# Minibinder design against bacterial 3-dehydroquinate dehydratase

The target, 3-dehydroquinate dehydratase, is a bacterial enzyme of the shikimate pathway, which leads to the aromatic amino acids. The binder was a 93-residue helical minibinder.

Target sequence: MAPADPTDAARSRAAGTQRRARVMVVHGPNLDLLGEREPGIYGDTSLAELDARLVALGHELGVAVECAQSNAEGTLIDLLHRARRECDAVVINPGGYTHTSVALHDALRALAIPAVEVHLSNLYVREPMRQRSVTAAACRGVIMGLGLDSYLLALRHVVALAAEHAARAPEPAISRGAAPSTTHATTTEPA

Starting binder: GPSAEERRRAIIELVRRFERLLSEIGVEGAPENVDELAAEMERRLVELAPGVDSRRLRRELRAFRRAYRRMSPEDQEFMDELMAQMLRRLQAA

In silico complex, binder last:
């Protein structure tokens, strides 16, 4: 038997109750059309292919990655509320809501876990209405203008933040349908 | 042998091919892993109406299950994660 990463896997499991950190990647409006529009800017990679790359990177780095997309503001807010309960960090491309949504800003501010905002394009070369982000002030940071690498670099960055959060807020056996713990978040920031 | 990156690329391609089988066969329930999903798809093949090439689909599905079962536990876990993400995407569509 030639175990590929037996030492790393054994070391992680031998740490006992330490759980795998979880990251949610949230894609806002119109990102379901990735690869069909503006291929000169974004290439021809589909959202499904981006998501697969994000899951693969998470697997390599020892974190679980879940990706979700919606065109609806309320659904994005509900995803952030779920991430607040179930995840240790967020990567979000708010799409057009970047520039207008106080509601999404407030949901991000309420997260109690780190969030990084991403954009495929450089907002400063876009129309004036797109050059301001309402949501960024509620995030740990912003990565923009690097195409798909905006997402991949953001994920690499939040792995350490997610691991720190998971260590402070352990959950019982999530993967087997165990009841979610009544996790007491360490954040004290009011909404 | 193949590098970890080469294996991951191959697994991603297997999932893309498996998605095509899923679109033709369908699934019910909440499978825990790739093998359970494939088993449910095999059960649905018995119920499909005339006009579906069930012999070809069954052959492809059995080959897919054999490939999955020969993978290391680490590669199976990765494939399970990709399948979970794929199912979430199809659910949202």
């Amino acid at each position: 038997m030639a175990p590929a990463d037996p030492t790393d896997a054994a070391r992680s499991r031998a740490a006992g109750t330490q759980r795998r950190a979880r990251v949610m990647v949230v894609h806002g409006p119109n990102l379901d059309l990735l690869g069909e529009r503006e291929p000169g800017i974004y290439g021809d990679t589909s959202l499904a292919e981006l998501d697969a790359r994000l899951v693969a990177l998470g697997h390599e780095l020892g974190v679980a990655v879940e990706c979700a997309q919606s065109n609806a503001e309320g659904t994005l807010i509900d995803l952030l509320h779920r991430a607040r309960r179930e995840c240790d960090a967020v990567v979000i491309n708010p799409g057009g809501y970047t520039h207008t949504s106080v509601a999404l800003h407030d949901a991000l501010r309420a997260l109690a876990i780190p969030a990084v905002e991403v954009h495929l394009s450089n907002l400063y070369v876009r129309e004036p209405m797109r050059q301001r982000s309402v949501t960024a002030a509620a995030c740990r940071g912003v990565i923009m203008g690097l195409g798909l690498d905006s997402y991949l670099l953001a994920l690499r960055h939040v792995v350490a933040l997610a691991a720190e959060h998971a260590a402070r807020a352990p959950e019982p056996a999530i993967s087997r349908g165990a009841a979610p713990s009544t996790t007491h978040a360490t954040t004290t920031e009011p909404a | 042998g193949p590098s970890a990156e080469e294996r991951r690329r191959a697994i991603i391609e297997l999932v893309r091919r498996f998605e095509r089988l899923l679109s033709e066969i369908g699934v019910e329930g909440a499978p825990e892993n790739v093998d359970e999903l494939a088993a449910e798809m095999e059960r649905r093949l018995v119920e499909l109406a005339p006009g579906v090439d069930s012999r070809r689909l069954r052959r492809e599905l059995r080959a897919f299950r054999r490939a999955y079962r020969r993978m290391s536990p680490e590669d199976q876990e990765f494939m399970d994660e990709l399948m979970a993400q794929m199912l979430r995407r199809l659910q949202a569509a």

None of these binders was made or tested in the laboratory: the structures are computed, and every statement about binding is a prediction.

## The site

The starting binder was modelled against a target helix running from about Ala48 to His59, together with Arg20 in a loop and the neighbouring strand residues Glu66 and Cys67. The site is mixed. Ala52, Val55 and Ala56 offer a small nonpolar surface, while Asp51 is acidic and Arg20 is basic.

The binder's helix 4 made the main contacts. Phe78 and Leu82 covered the nonpolar surface, Glu77 and Glu81 formed salt bridges with target Arg20, and Gln85 hydrogen-bonded to Asp51 and to the backbone of Cys67. Further along, Arg88 lay against Glu66 and Arg89 against Ala48.

Each design below changed one residue of the template, meaning the best binder so far.

## Q85E

This mutation replaced the neutral amide of binder Gln85, in helix 4, with a carboxylate. What Q85E did, basically, was reduce predicted binding, and by a large margin. In the template, Gln85 hydrogen-bonded to target Asp51 and to the backbone of Cys67, and also touched Val55. The variant gave no reliable bound structure, so its new contacts can't be read. A likely reason is charge: Glu85 would put a second negative group beside Asp51. The template kept Gln85.

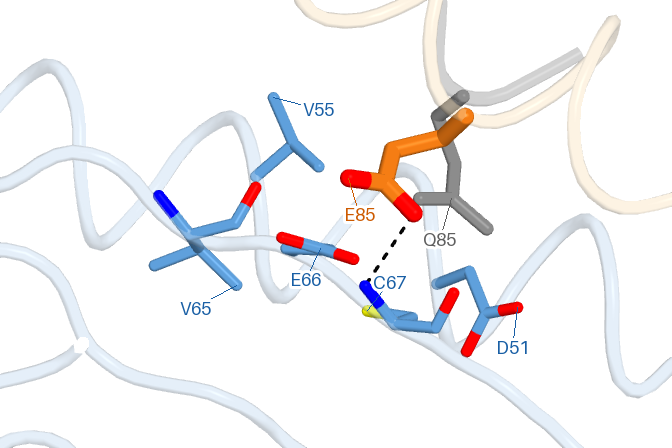
Q85E in close-up, with the old side chain in gray, the new one in orange and target residues Asp51, Val55, Val65, Glu66 and Cys67 in blue. Dashes in these pictures mark polar contacts in a single prediction; the description keeps to bonds found in a majority of the models.

## Q91L

Gln91 sits near the end of helix 4, and the mutation exchanged its polar side chain for a nonpolar one. By the model's reckoning, the Q91L variant was about as good a binder as the template. Neither Gln91 nor Leu91 had a lasting contact with the target, which probably explains why the swap mattered so little. The binder did shift somewhat in its modelled position, with no clear gain or loss. The template stayed unchanged.

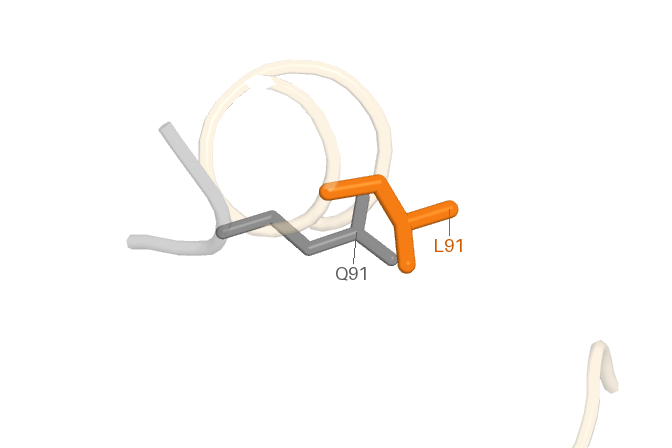
Q91L in close-up, at a position with no target residue near enough to be drawn.

## R89P

Here a long, charged residue in helix 4 gave way to proline. The predicted effect of R89P on binding was strongly negative. Arg89 had rested against target Ala48; with Pro89 the model no longer settled on a trustworthy complex. Proline lacks the backbone NH that helices use for hydrogen bonding, so the mutation probably disturbed the helix that carries most of the interface, besides removing the arginine side chain. Arg89 was retained.

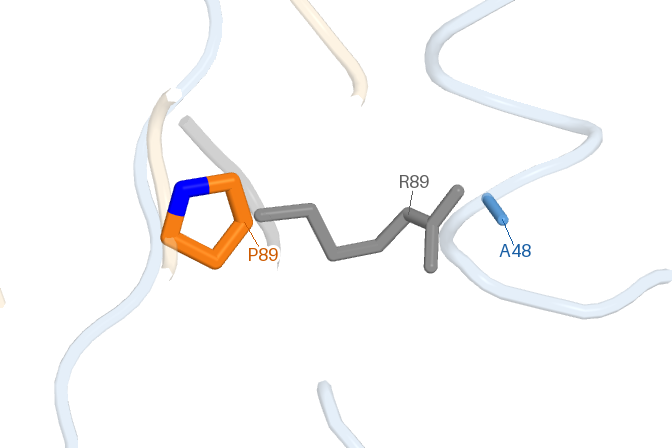
R89P in close-up, with the variant laid onto the template's pose and target Ala48 drawn.

## M86L

Met86 is also in helix 4, next to Gln85, and leucine is a nonpolar residue of similar size. M86L, compared with the template, produced much looser predicted binding. This is hard to account for. Met86 had no steady contact with the target, and the variant's bound structure was too uncertain to show what had changed. The contacts give no reason for the loss, and Met86 stayed.

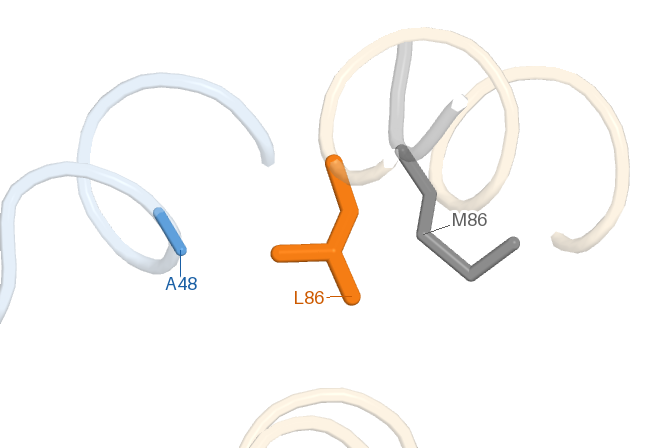
M86L in close-up, with target Ala48 drawn.

## P2A

Pro2 lies in the loose stretch before helix 1. LOG variant=P2A outcome: binder predicted to be on par with the template. Neither Pro2 nor Ala2 held any steady contact with the target. The simplest inference is that this end of the chain plays little part in binding, so trimming the side chain changed nothing important. Pro2 was kept.

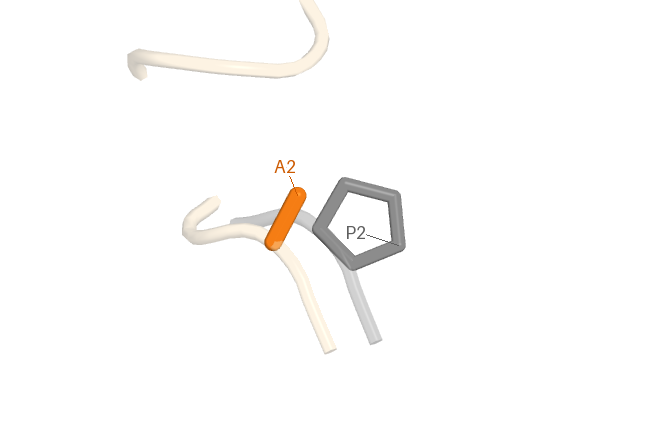
P2A in close-up, at a position with no target residue near enough to be drawn.

## F78Y

Phe78 sat in the middle of the helix 4 contact surface, against target Val55, Ala56 and His59. The mutation kept the aromatic ring and added a hydroxyl. Re: F78Y on this binder — predicted to bind the target far more loosely. No dependable complex was modelled for Tyr78, so the fate of the old contacts is unknown. The added polar group may have been poorly placed beside nonpolar Val55 and Ala56. The template still carried Phe78.

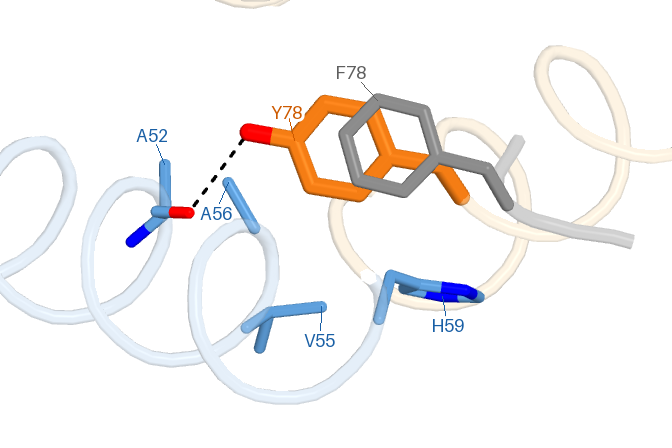
F78Y in close-up, with target residues Ala52, Val55, Ala56 and His59.

## L82Q

One turn further along helix 4, Leu82 filled the space against target Ala52 and Val55. The mutation put a polar amide there. What L82Q did, basically, was weaken predicted binding severely. The model again failed to give a bound structure that could be relied on. Ala52 and Val55 offer nonpolar side chains, so a plausible reading is that Gln82 gave up a good nonpolar match and gained little in return. Leu82 stayed in place.

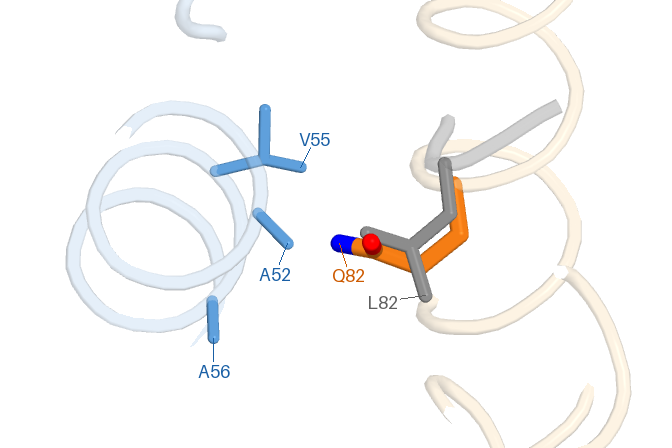
L82Q in close-up, with the variant laid onto the template's pose and target residues Ala52, Val55 and Ala56 drawn.

## F78L

This mutation returned to position 78, replacing the aromatic ring with a smaller, nonpolar side chain. By the model's reckoning, the F78L variant was a stronger binder than the template. Leu78 kept contact with target Ala56 and His59 but let go of Val55. Elsewhere, binder Ile12 in helix 1 now reached Arg53, and Glu81 lay against His59, while the Glu77 salt bridge with Arg20 and the Gln85 hydrogen bond to Asp51 were lost. Perhaps the smaller side chain let the two surfaces fit together better. F78L was carried forward into the template.

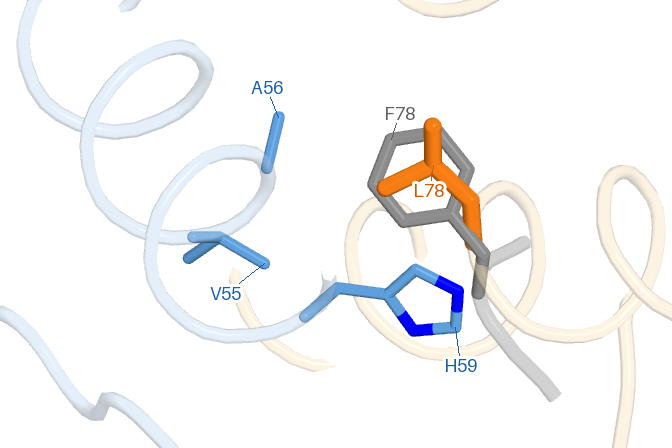
F78L in close-up, with target residues Val55, Ala56 and His59.

## E81N

Glu81 formed a salt bridge with target Arg20 and a hydrogen bond to His59. Asparagine is shorter and carries no charge. The predicted effect of E81N on binding was close to neutral. Asn81 made only slight contact with Val55 and His59, but neighbouring Glu77 regained a salt bridge with Arg20 and also touched His59. That takeover may have offset what was lost at position 81. The template kept Glu81.

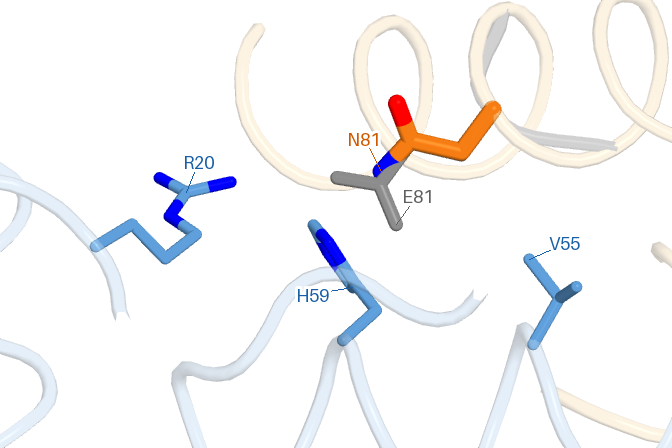
E81N in close-up, with target residues Arg20, Val55 and His59.

## L82M

Methionine is nonpolar like leucine, but longer and more flexible. L82M, compared with the template, produced looser predicted binding. Yet the contacts did not shrink: Met82 still covered Ala52 and Val55 and added Ala56, Glu77 touched His59, and Leu78 touched Val55. The contacts therefore don't explain the loss. The cost of holding a flexible side chain in place is one possibility. Leu82 was retained.

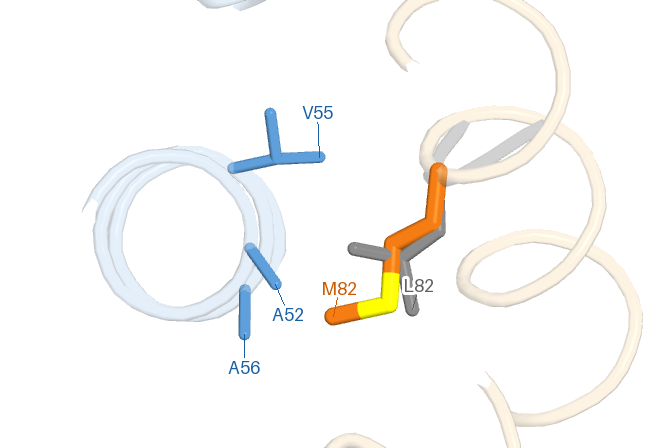
L82M in close-up, with target residues Ala52, Val55 and Ala56.

## Q85E, on the Leu78 template

The same mutation was now made beside Leu78 instead of Phe78. LOG variant=Q85E outcome: binder predicted to be looser than the template. This time the complex could be read. Glu85 kept its contacts with target Val55 and Cys67, including the hydrogen bond to the Cys67 backbone, but its negative charge lay close to that of Asp51. With the other contacts intact, repulsion between the two acids is the likeliest cause. Gln85 stayed.

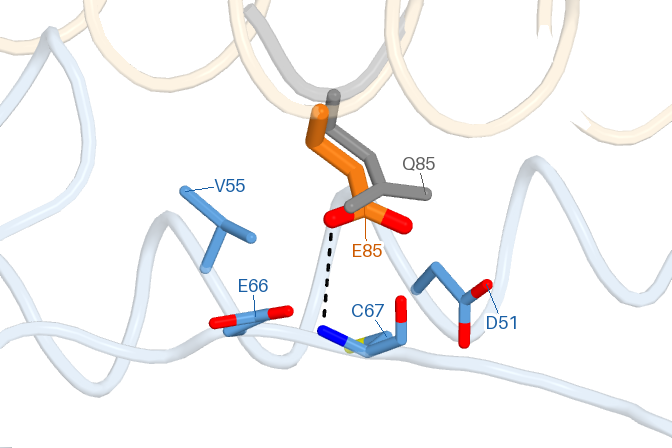
Q85E on the Leu78 template, with the old binder laid onto the new pose and target residues Asp51, Val55, Glu66 and Cys67 drawn.

## I12K

Ile12, in helix 1, rested against target Ala52 and Arg53. Lysine brought a longer side chain with a positive charge. Re: I12K on this binder — predicted to bind the target more loosely. Lys12 formed a salt bridge with Asp44 and lay along Glu49, and Glu77 gained contact with His59. Against that, the contacts of Ile12 were gone, as were the Arg8 salt bridge with Glu60 and the Glu81 contact with His59. The new charge pairing probably did not repay those losses. Ile12 remained.

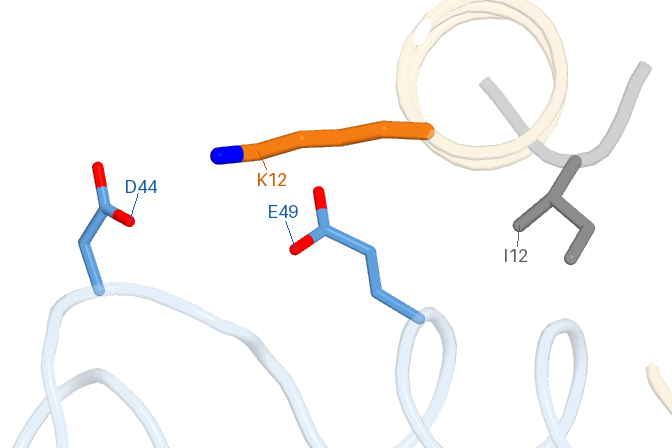
I12K in close-up, with the old binder laid onto the new pose and target residues Asp44 and Glu49 drawn.

## L78I

Isoleucine has the same number of carbons as leucine but branches closer to the backbone. What L78I did, basically, was leave predicted binding about as it was. Ile78 stayed against target His59 but lost Ala56, and the binder shifted. Ile12 moved from Ala52 to Glu49, Val15 picked up Ala48 and Ala52, and Glu81 lost its contacts with His59. The gains in helix 1 may have balanced the losses in helix 4. Leu78 stayed in the template.

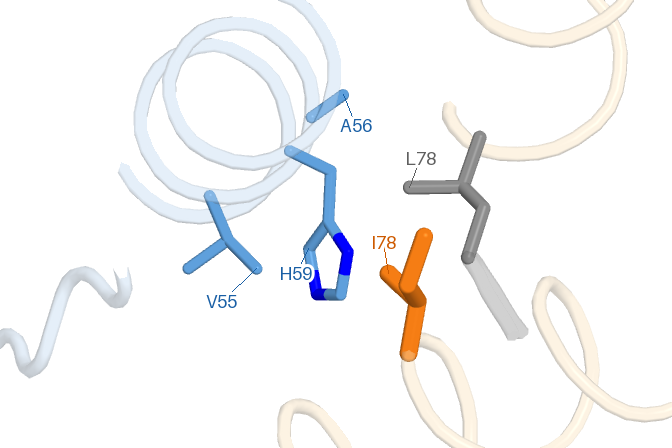
L78I in close-up, with target residues Val55, Ala56 and His59.

## E81W

This mutation exchanged the acid at position 81 for the largest aromatic side chain. By the model's reckoning, the E81W variant was a stronger binder than the template. Glu81 had paired with target Arg20 and His59. Trp81 instead spread over Pro6, Thr7, Arg20, Val55, His59, Val63 and Ala64, while Glu77 took up the salt bridge with Arg20 and bonded to His59. The broad aromatic surface probably helped by covering more of the target, with the charge pairing preserved next door. E81W joined F78L in the template.

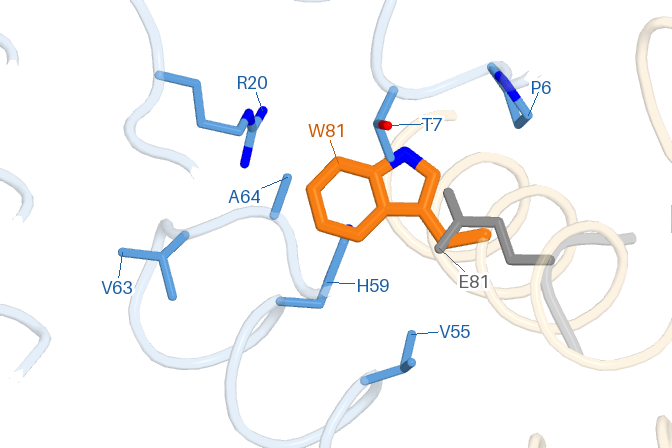
E81W in close-up, with target residues Pro6, Thr7, Arg20, Val55, His59, Val63 and Ala64.

## F18L

Phe18 belongs to helix 1, and the mutation made it smaller while keeping it nonpolar. The predicted effect of F18L on binding was positive. Neither side chain had a steady contact with the target, so any benefit must have been indirect. The binder's modelled position did shift, but the contacts don't show why that helped. F18L was carried forward with F78L and E81W.

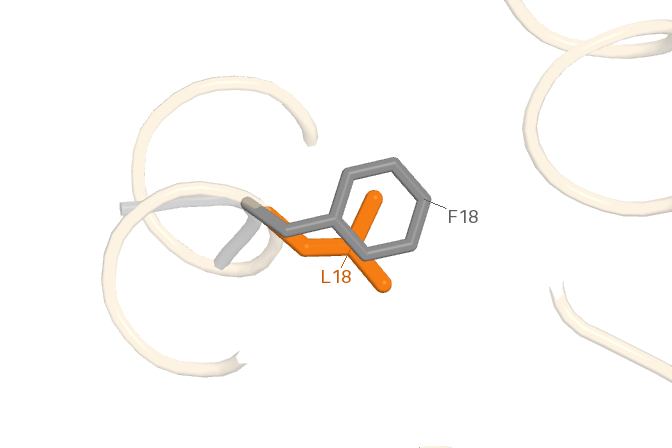
F18L in close-up, with the old binder laid onto the new pose and no target residue near enough to be drawn.

## L78F

This mutation put the original phenylalanine back at position 78, now alongside Trp81 and Leu18. L78F, compared with the template, produced much looser predicted binding. Leu78 had been in contact with target Ala56 and His59; with Phe78 no trustworthy complex emerged. Phe78 had been accommodated in the starting binder, so the ring is not impossible here in itself. It may have been too bulky for the rearranged interface. Leu78 was kept.

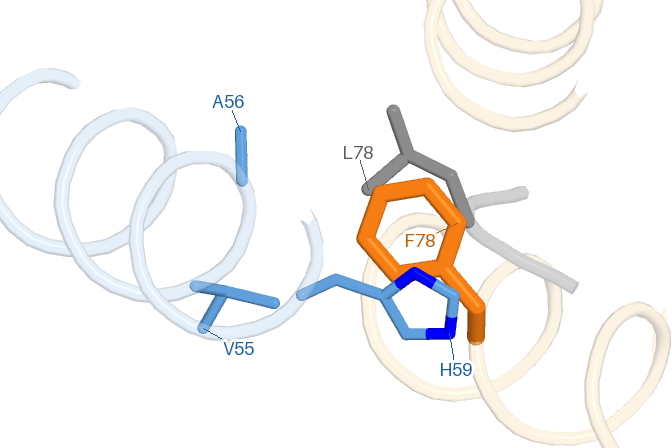
L78F in close-up, with target residues Val55, Ala56 and His59.

## The final binder

The best design overall was the template carrying F78L, E81W and F18L, predicted to bind far better than the starting binder.

Final binder: GPSAEERRRAIIELVRRLERLLSEIGVEGAPENVDELAAEMERRLVELAPGVDSRRLRRELRAFRRAYRRMSPEDQELMDWLMAQMLRRLQAA

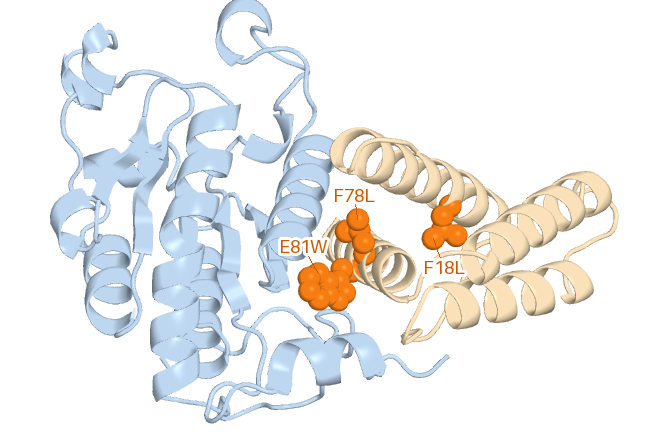
The whole final complex, with the target in pale blue, the binder in pale orange and the side chains that differ from the start as orange spheres.

## What this target wants from a binder

The predictions favor a helix that sets nonpolar side chains against Ala52, Val55, Ala56 and His59 of the target. At binder position 82, leucine did better than methionine and far better than glutamine. At position 78, leucine was the best supported choice. Isoleucine matched it before Trp81 was present, tyrosine fared badly in place of the original phenylalanine, and phenylalanine fared badly once Trp81 and Leu18 were in place.

Position 81 suits a broad aromatic residue. Tryptophan reached Arg20, His59 and the nearby Val63 and Ala64, and was predicted to outdo glutamate, which asparagine had only equalled. An acid at position 77 is a sensible partner, since Glu77 pairs with Arg20 in the final model, though no replacement was tried there.

Position 85 calls for a neutral side chain that can hydrogen-bond to the Cys67 backbone. Glutamine did this, whereas glutamate lost predicted binding on both templates, probably because of Asp51.

Helix 1 adds a second line of contact. Ile12 against Ala52 was favored over lysine, even though lysine found an acidic partner. In the final model, Arg8 and Arg16 pair with Glu60 and Glu49, which suggests keeping positive charge there, though neither was varied.

Proline is best avoided at position 89, within the main binding helix. Residues that don't touch the target still need care: changes at 2 and 91 were harmless, but M86L was costly and F18L helpful, for reasons the contacts don't reveal.